Side-chain changes in a nanobody directed at a Pseudomonadota transporter

The target was a transporter from Pseudomonadota, and the sequence used may represent a single domain of it. The binder was a nanobody (VHH) of 123 residues, numbered sequentially along the chain rather than by an antibody scheme. All structures and binding outcomes here were computed, and none was measured in an assay.

Target sequence: MIGDANGTIEMNVGTANTLTIPPNSSVAFPISTVINFTQLGAGQTTVTAGVGVTLRNRNGLKTAGQYAMGTLYKRGTDEWVVGGDVSP

Starting nanobody: QVQLQESGGGLVQAGGSLRLSCAASERTSGIPYMGWFRQAPGREREFLAQISWSGSSTYYAESVKDRTTISRDNAKNTVYLEMNNLNADDTGIYFCAATRFFSDEPGSFFQYWGQGTQVTVSS

The two are predicted to dock like this:
Amino acid sequence: MIGDANGTIEMNVGTANTLTIPPNSSVAFPISTVINFTQLGAGQTTVTAGVGVTLRNRNGLKTAGQYAMGTLYKRGTDEWVVGGDVSP
Amino acid sequence: QVQLQESGGGLVQAGGSLRLSCAASERTSGIPYMGWFRQAPGREREFLAQISWSGSSTYYAESVKDRTTISRDNAKNTVYLEMNNLNADDTGIYFCAATRFFSDEPGSFFQYWGQGTQVTVSS
């Protein structure tokens, strides 16, 4: 089938952990890239900016609980927006 | 976008060996890790092994480390899994996986998955 438009990040970790958004110099995702993530394990994931990366968010950067889903949106070279089932 | 295709599955005798291949649809230079998982019917997907892009860092699940080798051929954009001394508990669908995201926890944060290849171990 499509085999994949996105490549959802599966965070299957039992303890608190971090998902680091890399700078463009490390991984050059195209502008307008959208990447979904889902917390499969019991551990809360905090989305964290890599060096030089600006993160924008409305409701926080931590997954709200097991099976929470969210989205990373690359708006600029080193600027990402984070949304979804996230909390402070 | 990464597409992964596994091959090399099939029927294997107990005590035998398997060698699986995973071809990637594009260059893997921006992918820090590739790995292998498996899933028996009714069970959760199980991490087996992962390898860094350079091939210098490998990690194996404790349950299979003594009989498993992961390797890669960057010229072919291919990752291999070899496993020896197979038994019935090794029966399942074997999946290749990849991620562009670093994780301190092996087997975590994988984002691209192949369709899987069936391995059946006969006794």

The site lay toward the target's N-terminus, where strands and loops presented the hydrophobic residues I9, M11, L19, V27 and F29, with I35 and L72 close by. The starting nanobody engaged it mainly through CDR3, and its framework residue R45 formed a salt bridge with target E10. Each candidate was built from the current lead, initially the starting nanobody, and compared with it.

The first candidate carried F101G+E105Y+Y112H in CDR3. Binder F101 had packed against target I9, L19, P22, F29, I35 and L72, while binder E105 touched target V13 and binder Y112 touched target G7. The candidate was predicted to underperform the lead by a wide margin. No reliable pose emerged. Glycine removed a ring from a broad hydrophobic patch, a plausible cause, although the other changes may have contributed.

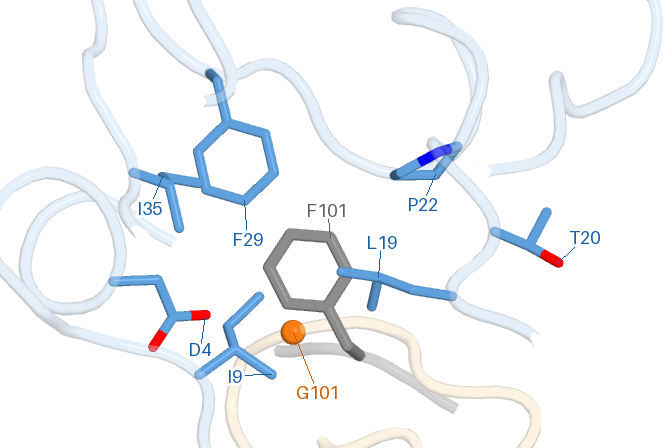
F101G near target I9, L19, P22, F29 and I35, with the old side chain in gray, the new residue in orange and the target in blue. Dashes in these pictures mark polar contacts in a single prediction; the text follows the consensus of the predictions, so the two can differ.

The binder was next changed by R100F+Y112H. Its R100 had rested on target V27 and F29, and its Y112 on target G7. A large impairment of binding was predicted, and the complex could not be modeled with confidence. Phenylalanine would seem suited to such nonpolar neighbors, but it may not reproduce the flexible reach of arginine. Y112H could equally have been responsible.

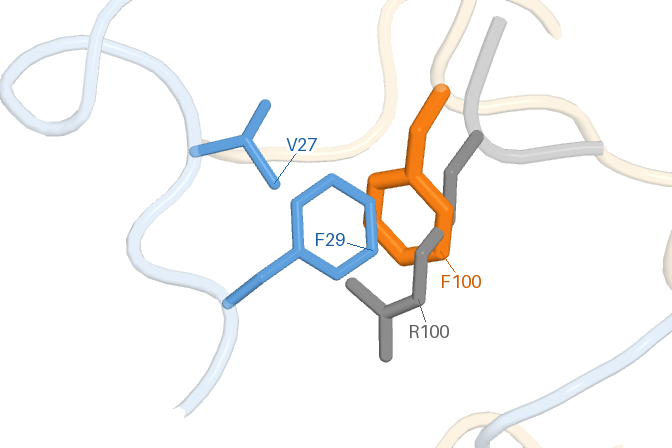
R100F beside target V27 and F29.

F101W+F110L altered the ring on the hydrophobic patch and a binder residue whose backbone hydrogen-bonded to that of target E10. Modeling suggested that the binder lost much of its affinity, and its placement became uncertain. Tryptophan may have been too bulky for the space phenylalanine occupied.

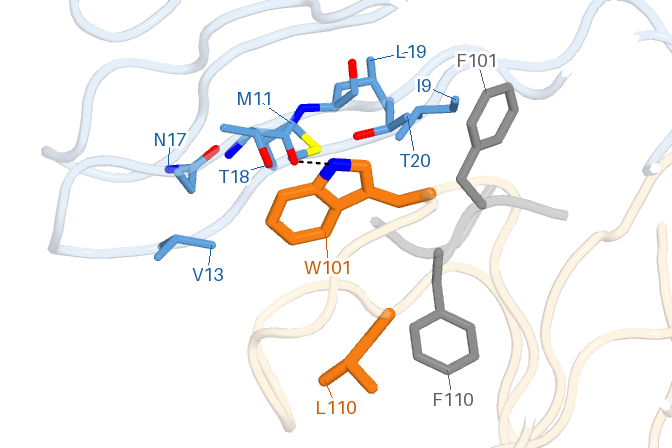
F101W+F110L with target I9, M11, T18, L19 and T20.

F109L+Y112N was then assessed. Binder F109 had packed against target I9, M11, T18 and L19 and shared a backbone hydrogen bond with target E10, while binder Y112 lay on target G7. In the prediction, this candidate fell far below the lead, with no dependable pose. Asparagine may have lacked the flat surface needed to cover the target's glycine, and leucine may have fitted its surroundings poorly.

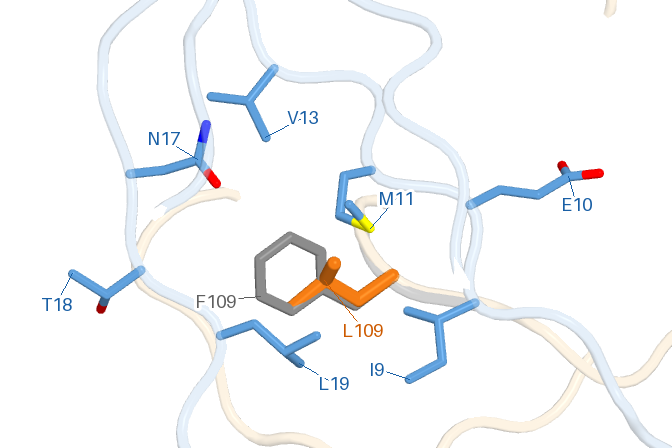
F109L, laid onto the lead's pose, near target I9, E10, M11, T18 and L19.

R100L+F110H changed the binder residue lying on target V27 and F29 and one bonded to the backbone of target E10. The expected consequence was impaired binding, by a clear but not large margin. The pose was again unresolved. Leucine shortened the reach at position 100 and histidine added polarity at position 110, and either could have mattered.

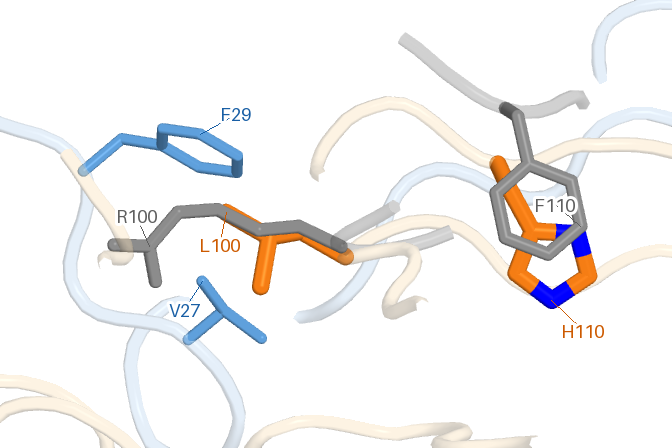
R100L+F110H, shown with target V27 and F29.

E105T+F109Y+F110R replaced the binder's contact with target V13 and both residues paired with the backbone of target E10. Modeling indicated a steep loss of affinity and gave no trustworthy complex. A new hydroxyl and a positive charge near target I9, M11 and L19 might have been costly to bury.

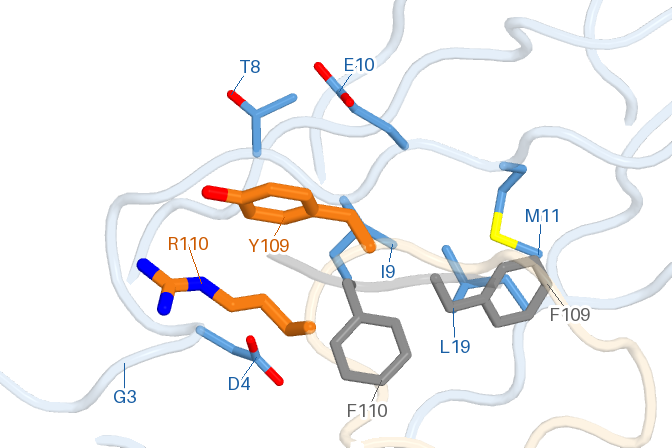
F109Y+F110R near target I9, E10, M11 and L19.

The next candidate, F101M+Y112L, exchanged the binder's rings on the hydrophobic patch and on target G7 for nonaromatic side chains. It was computed to perform far worse than the lead and had no well-defined pose. Both replacements were hydrophobic, suggesting that shape also mattered at one or both positions.

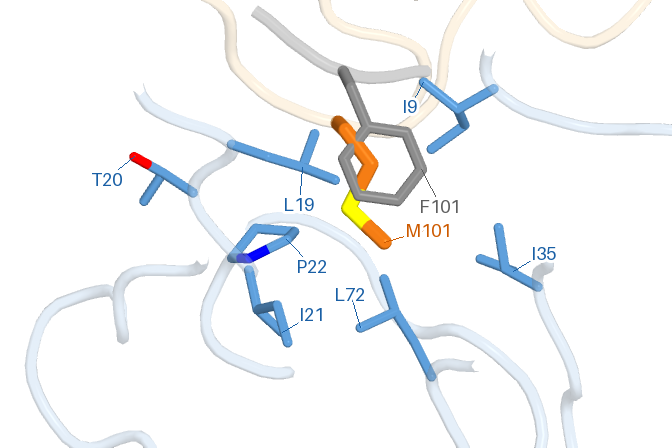
F101M among target I9, L19, I21, P22, I35 and L72.

In F109R+Q111H, the binder's ring on target I9, M11, T18 and L19 was replaced along with Q111, which had touched target G7 and I9 and hydrogen-bonded to the G7 backbone. Severe impairment was predicted, and the binder could not be placed reliably. Arginine probably suited the largely nonpolar surface poorly, and histidine may have missed the bond glutamine made.

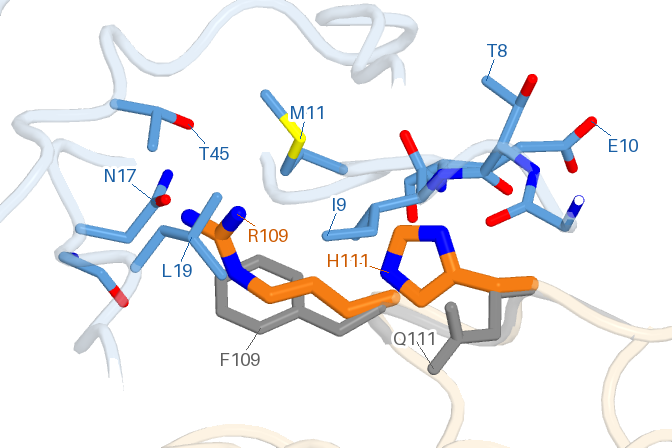
F109R+Q111H, laid onto the lead's pose, near target G7, I9, E10, M11 and L19.

F101L+Q111A shortened the binder side chains on the hydrophobic patch and at the backbone of target G7. According to the modeling, affinity dropped sharply, and no credible pose was found. Leucine would likely cover less of the patch, and alanine cannot form a side-chain hydrogen bond.

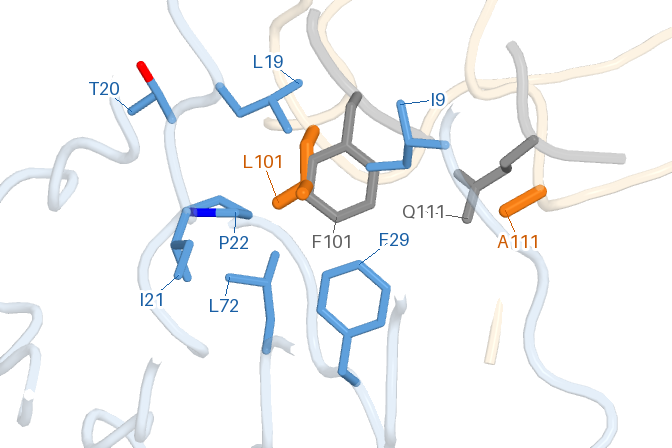
F101L+Q111A, shown with target I9, L19, P22, F29 and L72.

F109L+F110L was assessed next. Both binder phenylalanines had paired with the backbone of target E10, and F109 had also packed against target I9, M11, T18 and L19. The candidate was predicted to trail the lead badly, and its binding mode remained undetermined. Leucine can make the same backbone bonds, so the earlier contacts offered no clear explanation.

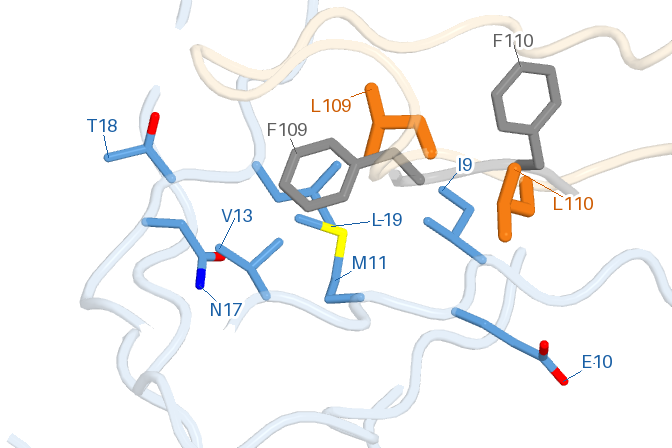
F109L+F110L near target I9, E10, M11, T18 and L19.

S108Y+F109P+F110N changed the same pair together with binder S108, which had only grazed target E10, N12 and V13. A large impairment followed in the prediction, with no convincing pose. Proline lacks a backbone NH and restricts the chain, so it may have disrupted pairing with target E10. Tyrosine may also have crowded the loop.

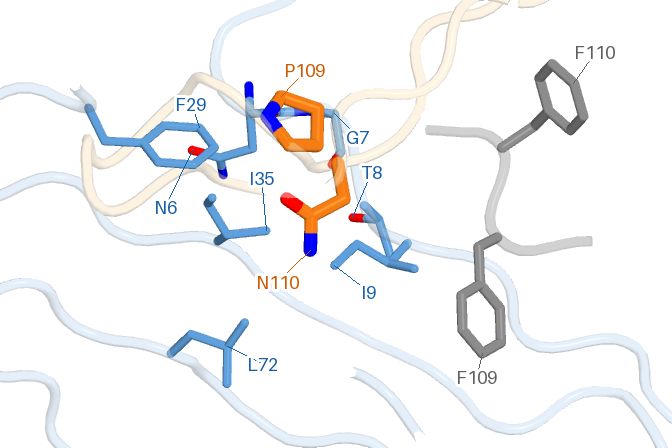
F109P+F110N, laid onto the lead's pose, with target G7, T8, I9, F29 and I35.

F109A+F110I again replaced the two binder rings whose backbones bonded to target E10, including the one packed on target I9, M11, T18 and L19. Modeling suggested that the binder gained affinity, and this candidate became the current lead. Both backbone bonds persisted, and binder A109 packed only against target M11. Binder F101 additionally reached target I21, and binder F102 gained packing and a backbone hydrogen bond with target T20, while the salt bridge from binder R45 to target E10 was lost. The small alanine may have let CDR3 settle closer, and β-branched isoleucine favors an extended backbone, but neither change was tested alone.

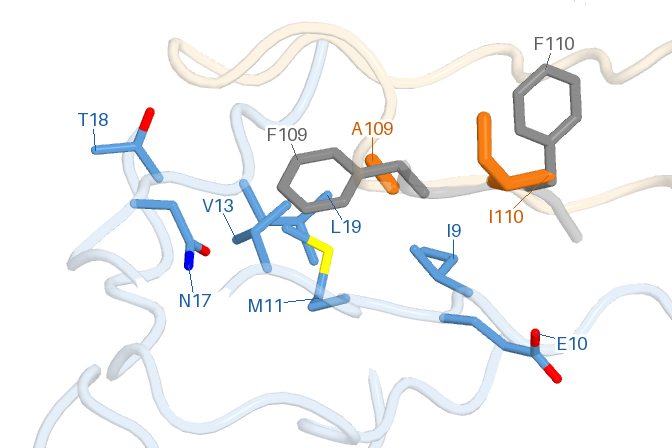
F109A+F110I beside target I9, E10, M11, T18 and L19.

S108G+Y112F was assessed on that lead, where binder S108 lightly touched target E10, M11 and V13 and binder Y112 packed on target G7. The candidate was predicted to outperform it by a wide margin and became the current lead. Binder F112 covered target N6 as well as G7, while binder G108 made only slight contact. Binder A109 lost its contacts with target E10 and M11, and binder D104 lost a backbone hydrogen bond to target T18. These contacts did not readily explain so large a gain. Glycine may have eased the turn of the loop, or the ring may have sat better without its hydroxyl.

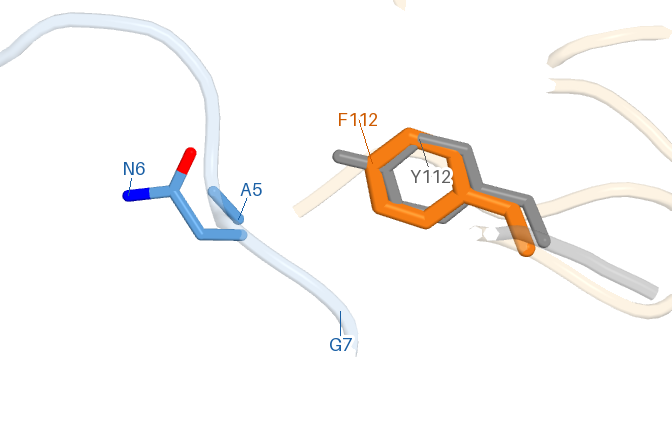
Y112F beside target A5, N6 and G7.

The binder was then changed by E105W+Q111N. Its E105 had packed against target V13 and N17, and its Q111 had touched target G7 and bonded to that residue's backbone. Binding was expected to be greatly impaired, and no reliable complex was obtained. Asparagine, one methylene shorter than glutamine, may have fallen short of the target backbone, and tryptophan may have been hard to accommodate.

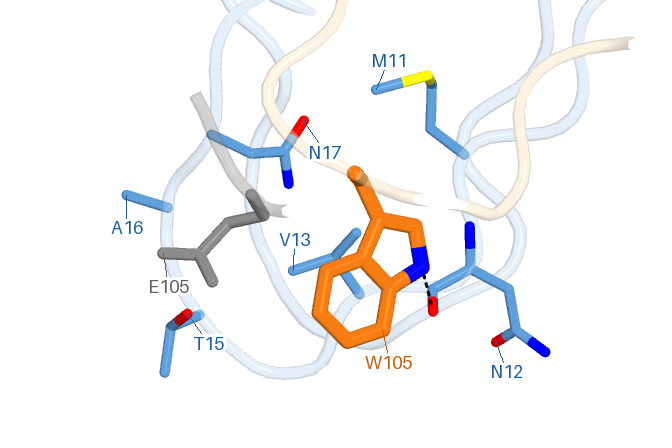
E105W near target M11, N12, V13 and N17.

D104T+Q111A+F112Y altered binder D104, which had packed on target N17 and T18 and hydrogen-bonded to the T18 backbone and side chain, along with both binder residues lying on target G7. Modeling pointed to a large loss of affinity and left the pose uncertain. Removing the glutamine's hydrogen bond was one plausible cause, though threonine's branching or the restored tyrosine hydroxyl could also have contributed.

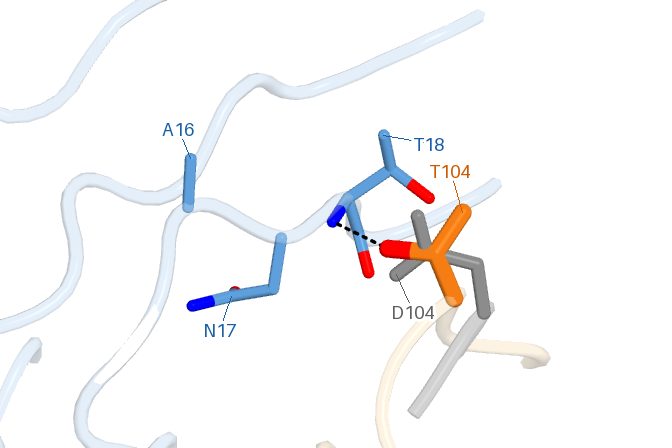
D104T beside target A16, N17 and T18.

G30S+W53R+D104S spanned all three CDRs. Binder G30 in CDR1 had brushed target V27, W53 in CDR2 had made no stable contact, and D104 in CDR3 had engaged target N17 and T18. The candidate was computed to outperform the current lead and replaced it. Binder R53 hydrogen-bonded to the backbone of target S26, whereas S30 made no lasting contact. Binder S104 kept the bonds to target T18 and added a backbone-to-backbone one. Binder Q111 regained target I9, while binder Q1 left target A5 and binder S103 lost a bond to the T18 backbone. Arginine's long reach and serine's compact fit against the strand may both have helped.

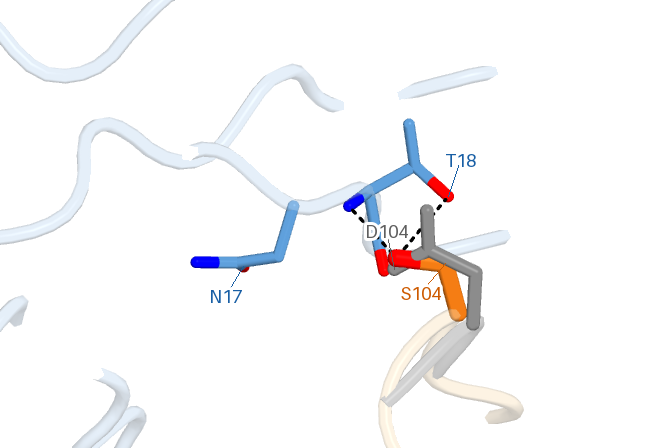
D104S beside target N17 and T18.

R53L+G108M changed the binder arginine bonded to target S26 and the glycine that skimmed target E10, M11, N12 and V13. A large impairment of binding was predicted. Binder L53 made no stable contact, while M108 packed against target M11, V13 and N17. The added packing apparently did not offset the lost hydrogen bond, or itself strained the loop.

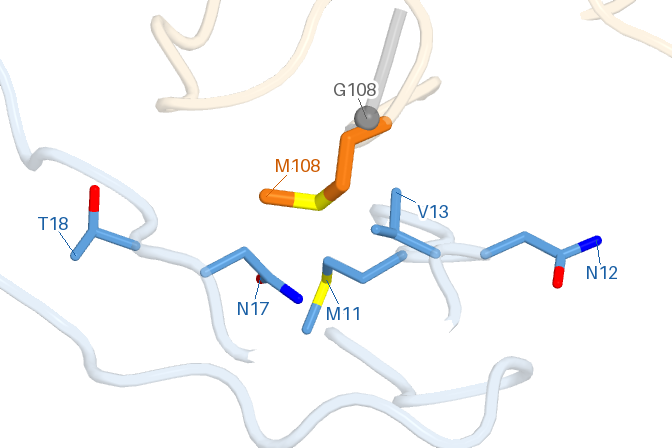
G108M near target M11, N12, V13, N17 and T18.

The best design overall carried G30S+W53R+D104S+S108G+F109A+F110I+Y112F. It was predicted to bind far better than the starting nanobody, with a confidently modeled interface that also included a hydrogen bond from framework W113 to target E10.

Final nanobody: QVQLQESGGGLVQAGGSLRLSCAASERTSSIPYMGWFRQAPGREREFLAQISRSGSSTYYAESVKDRTTISRDNAKNTVYLEMNNLNADDTGIYFCAATRFFSSEPGGAIQFWGQGTQVTVSS

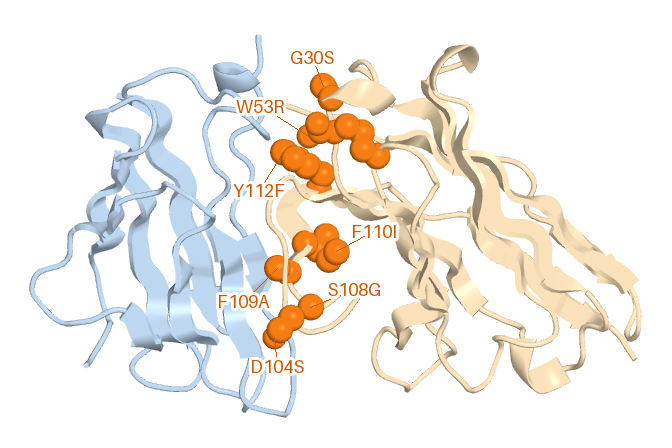
The final complex, with the target in pale blue, the binder in pale orange and side chains differing from the start as orange spheres.

The predictions favored a binder that combined hydrophobic packing with hydrogen bonds to the target's exposed backbone. Binder F101 covered target I9, L19, I21, P22, F29, I35 and L72, with binder R100 alongside on target V27 and F29. The backbones of binder F102, S104 and I110 paired with target T20, T18 and E10, respectively. Binder Q111 and R53 reached the backbones of target G7 and S26, while binder F112 lay on target G7 and E105 on target V13. Small residues were favored at binder positions 104, 108 and 109.

The predictions argued against replacing binder R100, F101, E105 or Q111, removing the arginine at 53, placing bulky side chains at 108 or proline at 109, and using polar residues at 110 or nonaromatic ones at 112. Because every candidate combined several changes, these preferences remained inferences about the individual positions.